# Minibinder variants against ribosomal protein bL17

The target was large ribosomal subunit protein bL17 from the Terrabacteria group.

Target sequence: MKNRKLGRDSAHRKALLRNMATSLIVHGRIETTEKKAYELRSYADKLVTLAKRGDLHARRQAAAIVFNVVADEKTGQTALQKLFDEVGPRYADRNGGYTRVIKAEKRRGDAADMAYIEFV

Starting binder: EEKWRLIDVDLKDKKEAKKGKKIIEKLAKKYFPGLEKNINLVKDDDGAYLIFIAAKYRHRDRLKKMVKELKEKLKQ

In silico complex, binder last:
Amino acid sequence: MKNRKLGRDSAHRKALLRNMATSLIVHGRIETTEKKAYELRSYADKLVTLAKRGDLHARRQAAAIVFNVVADEKTGQTALQKLFDEVGPRYADRNGGYTRVIKAEKRRGDAADMAYIEFV
Amino acid sequence: EEKWRLIDVDLKDKKEAKKGKKIIEKLAKKYFPGLEKNINLVKDDDGAYLIFIAAKYRHRDRLKKMVKELKEKLKQ
């Protein structure tokens, strides 16, 4: 209920961050603005921490963030399944710092500061 | 792995979201025939409507053209 009072721009940003987190899980490396990339790190770290736990509660929390999309067309694996089956185990021996942000060249047109974010 | 370019298109309401979905399905066939892409129409409980599009970075100009035509067609 609290977020309802933040207006449409806040709701769109939340949906955008959820989509970016989903895309990061599916593709491993995505490009966006530098500001968005740094904001995404928090979502990504939370999702990996949840994936490392792997229990039902963690899966429910992650499902509130990750959109229901197919990650692997051949198997029908969803993004949420990929998070828990692949990403979580990959970082079993690591505590934090699961992503890095690499500054890229400015975007043409509006000269936005761009970066890409990837799993380490 | 090749990085992916992400673009979102804000939609005014549910009516525009339904129209946008029909348009983007046609445009995806035009601009990304047999090419990898992801398209997600989002309806958030917080009232957000947007079309989210991801494509490989090497197709970024193709993606830009598709989004431009989507926006033009939404204006009617």

All structures and binding changes were computed predictions rather than measurements.

## Contacts with the target's helical face

Trial 1 made Phe52Trp + Ala54Asn in the starting binder, the first parent. Phe52, on the third strand, lay against target Leu16, Asn19, Met20 and Ser23, while Ala54 grazed target Ser23 and His27. The predicted grip loosened greatly. The variant could not be placed reliably, perhaps because tryptophan crowded the helix or asparagine fitted poorly beside it.

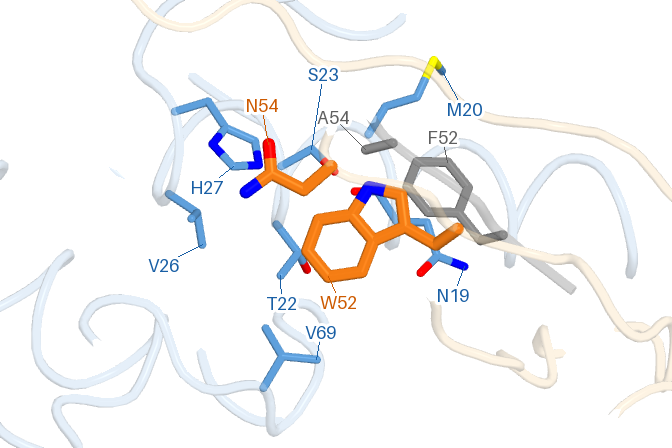
Phe52Trp + Ala54Asn on the parent's pose near target Asn19, Ser23 and His27, with old side chains gray, new ones orange and target residues blue. Each close-up shows one of several predicted models, with close polar atoms joined by dashes; the text goes by what most predictions agree on, which may be fewer bonds.

Trial 2, Asp10His + Leu11Lys, changed the end of the first strand. Asp10 rested on target His12, and the loop residue Leu11 brushed target Arg8 and His12. Incorporating the pair reduced predicted affinity. No dependable pose emerged; losing an acid and adding a base near an arginine may have been unfavorable.

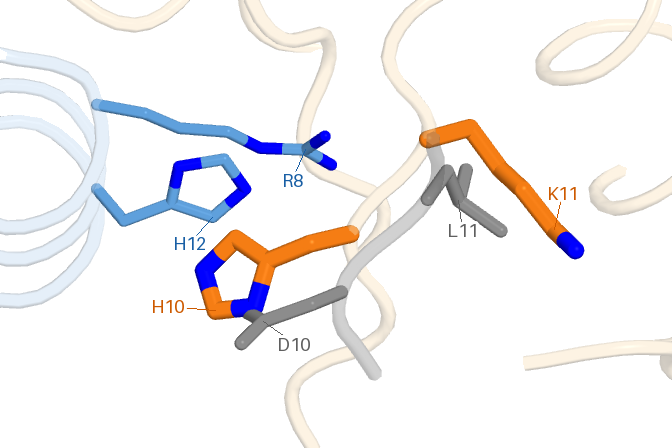
Asp10His + Leu11Lys on the parent's pose, beside target Arg8 and His12.

Trial 3 was Arg5Tyr + Asp10Arg + Ala48Asp. Arg5 formed a salt bridge with target Glu31, Asp10 touched target His12, and Ala48 met target Ala11 and His12. The combination was predicted to be affinity-reducing. Its placement was uncertain, and the three charge changes could not be separated.

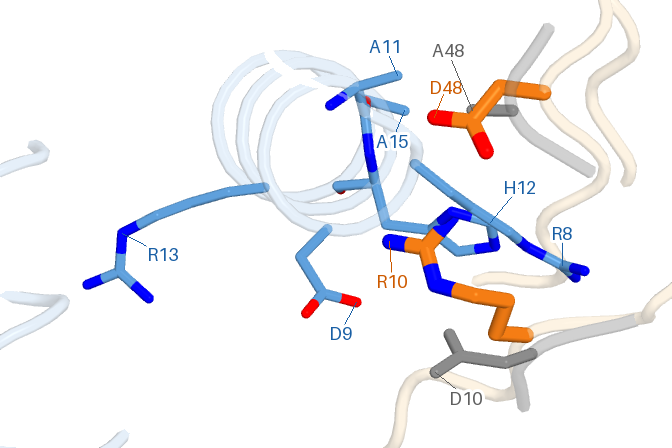
Asp10Arg + Ala48Asp on the parent's pose, near target Arg8, Ala11 and His12.

Trial 4, Leu6Phe + Phe52Tyr, enlarged two residues that both contacted target Met20 and Ser23, with Leu6 also reaching target Ile30. In the modelled complex, this was an affinity-reducing change. The new contacts were unresolved, but the shared patch plausibly had little room for extra bulk.

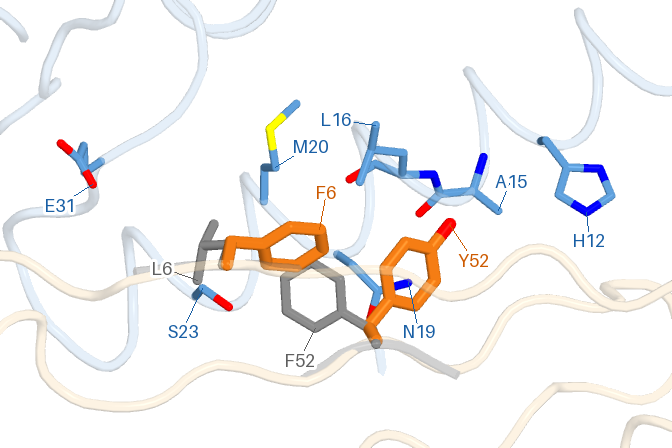
Leu6Phe + Phe52Tyr on the parent's pose, with target Leu16, Met20 and Ser23.

## The binder's amino terminus and second strand

Trial 5 introduced Glu1Gly + Trp4Tyr + Asn38Asp. The Glu1 backbone hydrogen-bonded to target Arg29. Trp4 leaned on target His27 and paired its backbone with target Arg29 and Glu31, while Asn38 hydrogen-bonded to that same histidine. The predicted grip tightened, and this variant became the parent. All three positions kept their contacts, while binder Arg5 reached target Met114 and the binder's Leu11 backbone bonded to target His12. Aspartate may have been a better partner for histidine, though no mutation was tested alone.

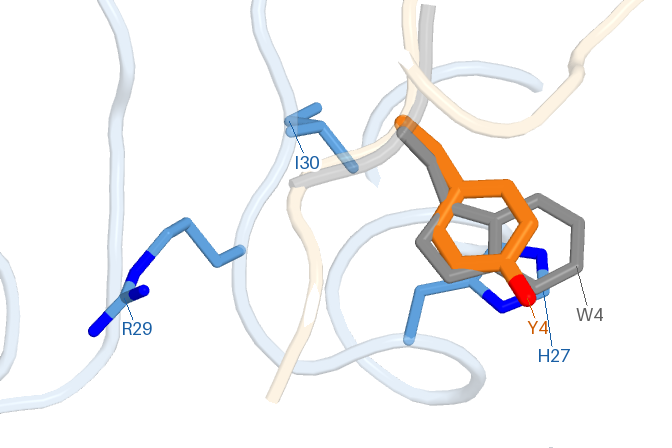
Trp4Tyr beside target His27, Arg29 and Ile30.

Trial 6 was Asp8His + Asn40Asp. In this parent, Asp8 formed salt bridges with target Arg8 and Lys36 and touched target Leu16, and Asn40 hydrogen-bonded to target Asn19. Incorporating both mutations sharply reduced predicted affinity. No reliable pose remained, possibly because histidine could not replace an acid between two basic residues.

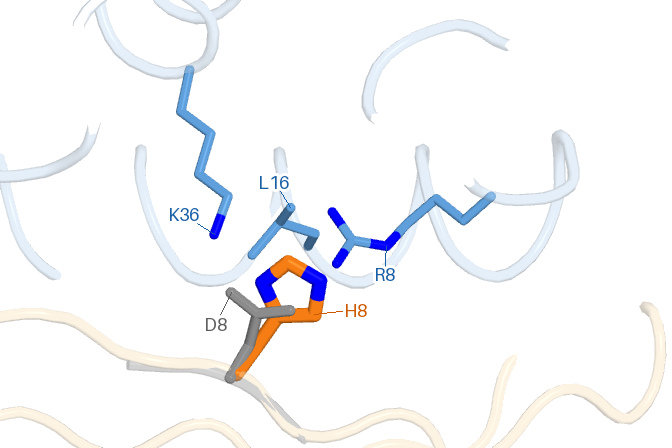
Asp8His on the parent's pose, among target Arg8, Leu16 and Lys36.

Trial 7, Lys3Pro + Val42Asn, replaced a loop lysine lying against target Arg29 and a second-strand valine lying against target Phe67. The pair was predicted to be strongly affinity-enhancing and was carried forward. Pro3 contacted target Arg29, Ile30 and Tyr116, whereas Asn42 only skimmed target Asn19 and Phe67. Binder Leu6 gained target Thr32, and binder Arg5 lost target Met114. Proline may have stiffened the approach to the paired strand, although its share of the gain was not isolated.

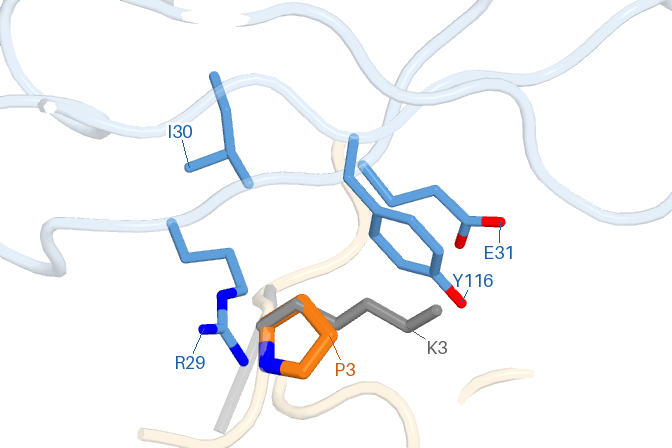
Lys3Pro with target Arg29, Ile30 and Tyr116.

## The third strand and neighboring loops

Trial 8 combined Leu11Tyr + Asp46Leu + Phe52Gln. The Leu11 backbone bonded to target His12, Asp46 scarcely reached target Ala11, and Phe52 covered the target helix. For the modelled complex, this was a strongly affinity-reducing change. Tyr11 found no lasting partner, while Leu46 met target Ala11 and Lys14. Gln52 touched target Asn19 and hydrogen-bonded to target Ser23 but left Leu16 and Met20 of that helix. Binder Leu6 also lost its backbone bond to target Glu31, and binder Asp8 its bridge to target Arg8. The new contacts probably could not repay these losses.

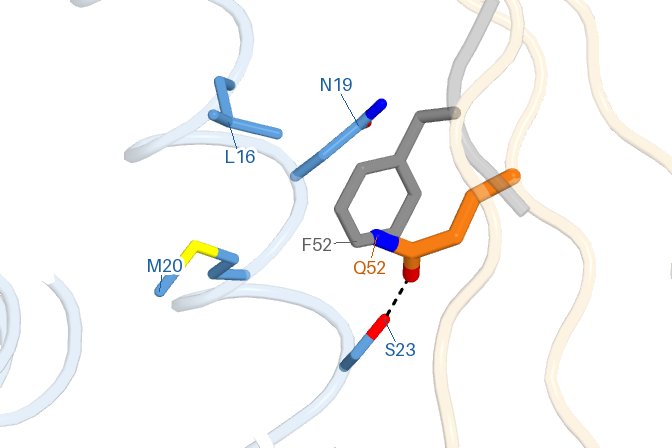
Phe52Gln facing target Leu16, Asn19, Met20 and Ser23.

Trial 9 was Arg5Glu + Leu11Tyr + Gly47Ala. Arg5 paired with target Glu31, Leu11 bonded to target His12, and Gly47 lightly touched target Ala11. The predicted grip loosened greatly. The pose was uncertain, but turning a salt bridge into two facing acids was a likely contributor.

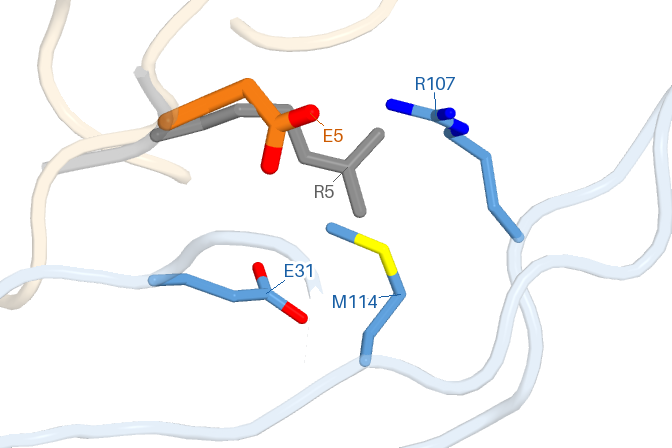
Arg5Glu near target Glu31, Arg107 and Met114.

Trial 10, Arg5Asn + Phe52Thr, replaced both the partner of target Glu31 and the ring on the target helix. Incorporating these shorter, polar residues cut predicted affinity steeply. No trustworthy placement resulted, plausibly because a charge pair and a broad hydrophobic contact were removed together.

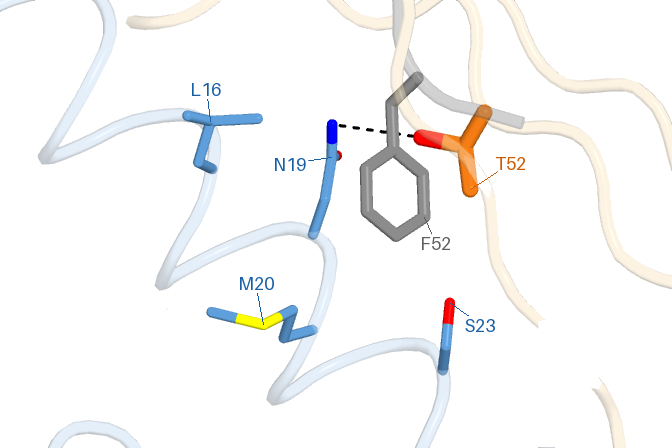
Phe52Thr facing target Leu16, Asn19, Met20 and Ser23.

## The paired strands and adjoining sheet

Trial 11 made Tyr4Met + Arg5Ile. Tyr4 rested on target His27 within the strand pairing, next to the bridge from Arg5 to target Glu31. The pair was predicted to be strongly affinity-reducing. Its contacts could not be assigned. Both new residues could still offer backbone hydrogen bonds, which suggested that side chains mattered here too.

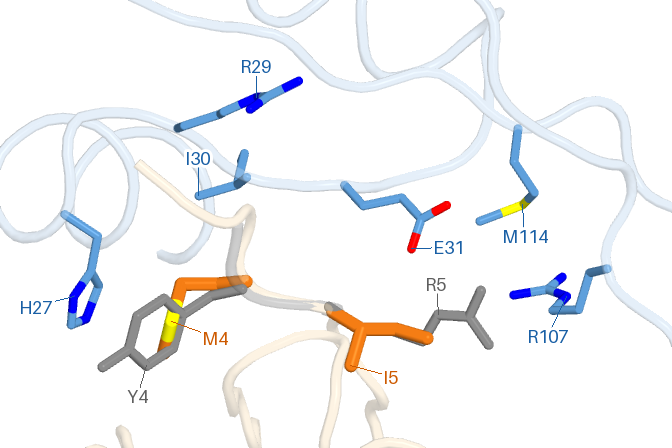
Tyr4Met + Arg5Ile near target His27, Arg29 and Glu31.

Trial 12, Arg5Tyr + Asp8Met, removed the binder charges that paired with target Glu31, Arg8 and Lys36. In the modelled complex, the change was roughly affinity-neutral, and the parent was kept. The binder sat differently, with Tyr5 hydrogen-bonding to target Glu73 and Met8 touching target Ile30. The result therefore did not show that the salt bridges were dispensable in the original arrangement.

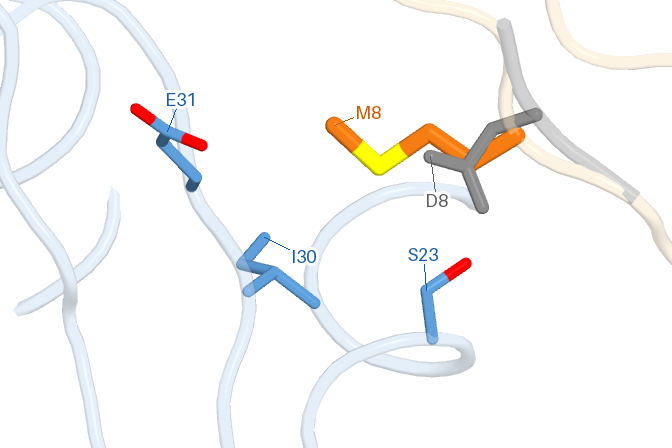
Asp8Met near target Ser23, Ile30 and Glu31, with the parent laid onto the variant's pose.

Trial 13 was Tyr4Ile + Leu11Glu, at the ring on target His27 and the loop residue bonded to target His12. The predicted grip loosened greatly. No pose was dependable; losing the aromatic ring may have mattered, as in trial 11, but the glutamate could also have contributed.

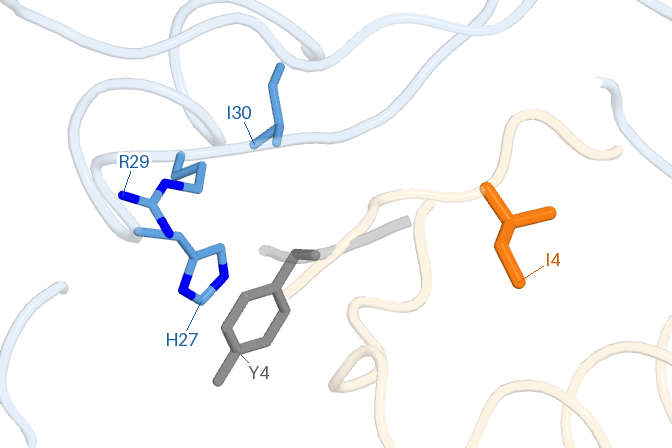
Tyr4Ile on the parent's pose, beside target His27, Arg29 and Ile30.

Trial 14, Arg5Tyr + Asp8Leu + Leu50Gln, changed the two salt-bridging residues and a leucine seated on target Ala15 and Leu16. Incorporating the set greatly reduced predicted affinity. The binder shifted, bringing Tyr5 to target Glu73 and Leu8 to target Asn19, with Gln50 on target Leu16. Since trial 12 shared Arg5Tyr, the difference between them presumably arose at position 8 or 50.

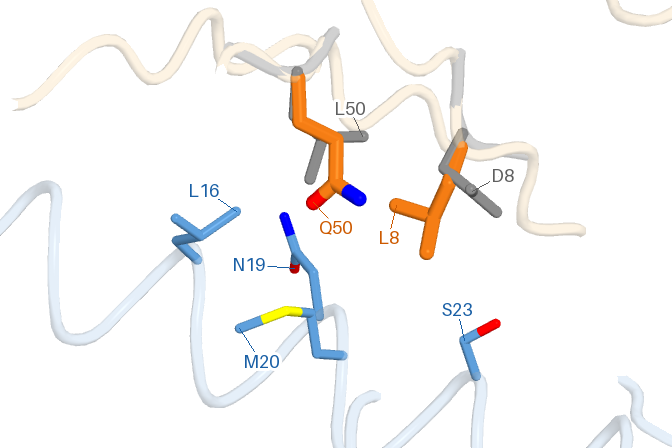
Asp8Leu + Leu50Gln near target Leu16 and Asn19, with the parent laid onto the variant's pose.

Trial 15 made Tyr4Trp + Leu6Val. Tyr4 lay on target His27, while Leu6 contacted target Met20, Ile30 and Thr32 and shared a backbone bond with target Glu31. The pair was predicted to be affinity-enhancing and gave the next parent. Trp4, the starting residue, made the same contacts as tyrosine, and Val6 gave up only target Thr32. The contacts did not explain the gain, though valine's preference for strands or the broader ring may have helped.

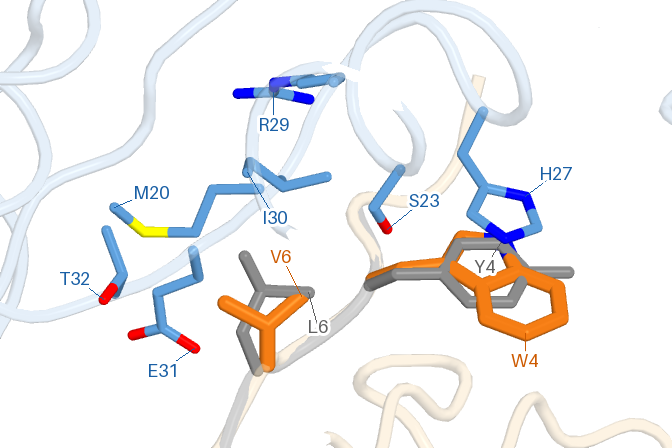
Tyr4Trp + Leu6Val with target Met20, His27, Ile30 and Thr32.

Trial 16 was Asp8Val + Leu50Pro. Asp8 now bridged to target Lys36 and touched target Leu16, and Leu50 covered target Ala15 and Leu16. For the modelled complex, this was a strongly affinity-reducing change. Val8 kept the leucine contact without the bridge, Pro50 only grazed the helix, and binder Phe52 lost target Leu16. Proline, which lacks a backbone NH, may also have distorted the third strand.

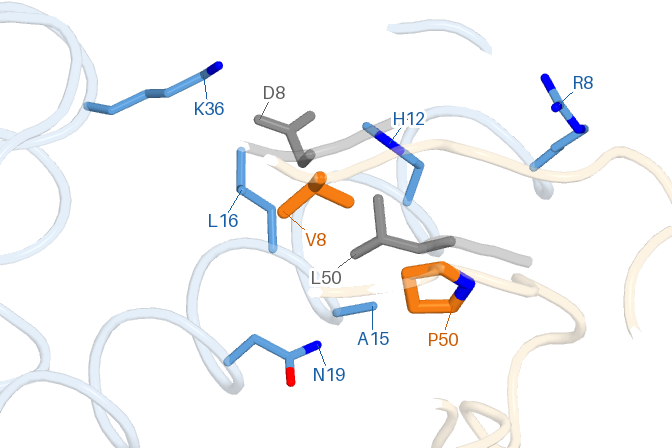
Asp8Val + Leu50Pro near target Ala15, Leu16 and Lys36.

Trial 17, Trp4Gln + Val6Gln, replaced the strand-pairing residues that lay against target His27, Met20 and Ile30. The predicted grip loosened greatly. In a different pose, Gln4 paired with the backbone of target Asn68 and Val70, and Gln6 bonded to target Asn19 and touched target Val69. The hydrophobic side chains had probably helped hold the original pairing in place.

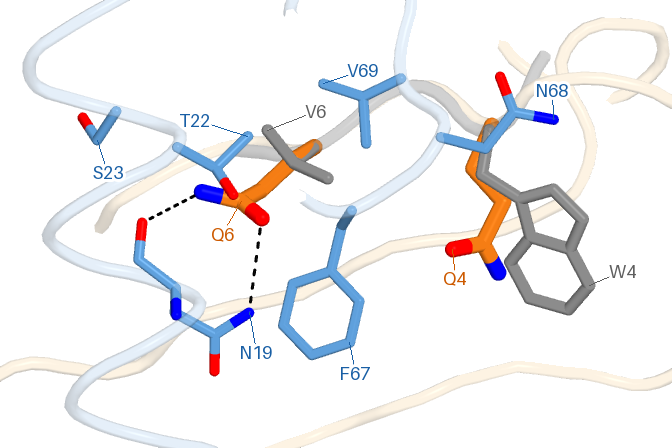
Trp4Gln + Val6Gln near target Asn19, Asn68 and Val69, with the parent laid onto the variant's pose.

Trial 18 combined Asp8Phe + Ala48Thr + Tyr49Gly. Asp8 met target Lys36 and Leu16, Ala48 touched target Ala11, and Tyr49 had no persistent target partner. Incorporating the three sharply reduced predicted affinity. Phe8 lay against target Leu16, Met20 and Lys36, Thr48 stayed on target Ala11, and Gly49 brushed target Arg8. The salt bridge disappeared, as did hydrogen bonds from binder Asp38, Asn40 and Asn42. The bulky ring or flexible glycine may have disturbed the sheet.

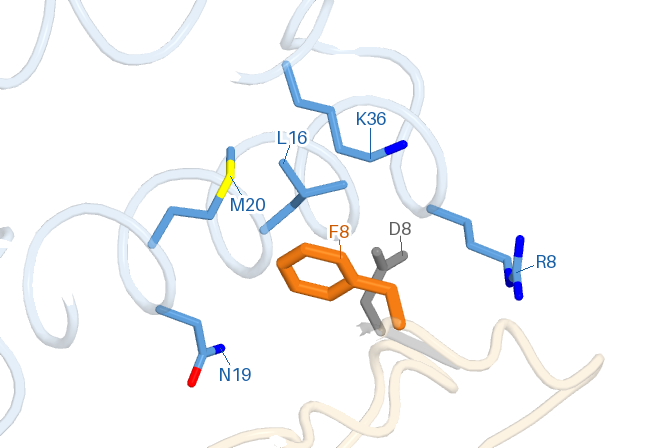
Asp8Phe among target Leu16, Met20 and Lys36.

## The whole interface

The best design came from trial 15 and was predicted to bind far better than the start, from which it differed by Glu1Gly + Lys3Pro + Leu6Val + Asn38Asp + Val42Asn.

Final binder: GEPWRVIDVDLKDKKEAKKGKKIIEKLAKKYFPGLEKDINLNKDDDGAYLIFIAAKYRHRDRLKKMVKELKEKLKQ

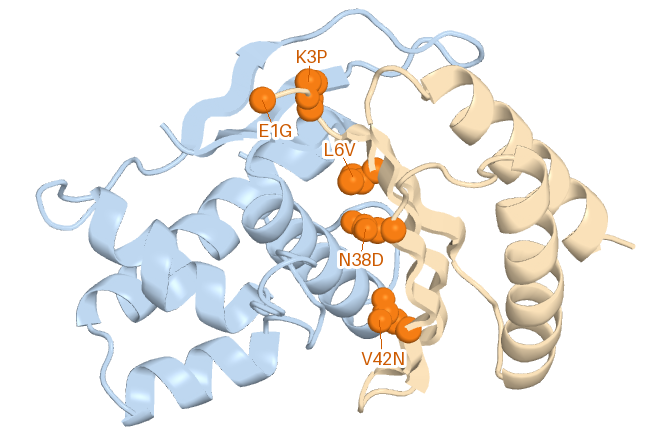
The final complex, with the target pale blue, the binder pale orange and side chains that differ from the start as orange spheres.

The predictions favored a binder strand paired with target Arg29 and Glu31, preceded by proline at position 3 and carrying an aromatic ring at 4 and a compact aliphatic side chain at 6. Against the target helix, they favored hydrophobic Leu50 and Phe52. Around that core, binder Arg5, Asp8 and Asp10 complemented target Glu31, Lys36 and Arg8, respectively, while binder Asp38 hydrogen-bonded to target His27, and binder Asn40 and Asn42 to target Asn19.

The predictions disfavored variants with larger or more polar residues at 52, nonaromatic residues at 4, phenylalanine or glutamine at 6, or proline or glutamine at 50, along with most that removed the matched charges. Because mutations always came in groups, each positional preference remained an inference.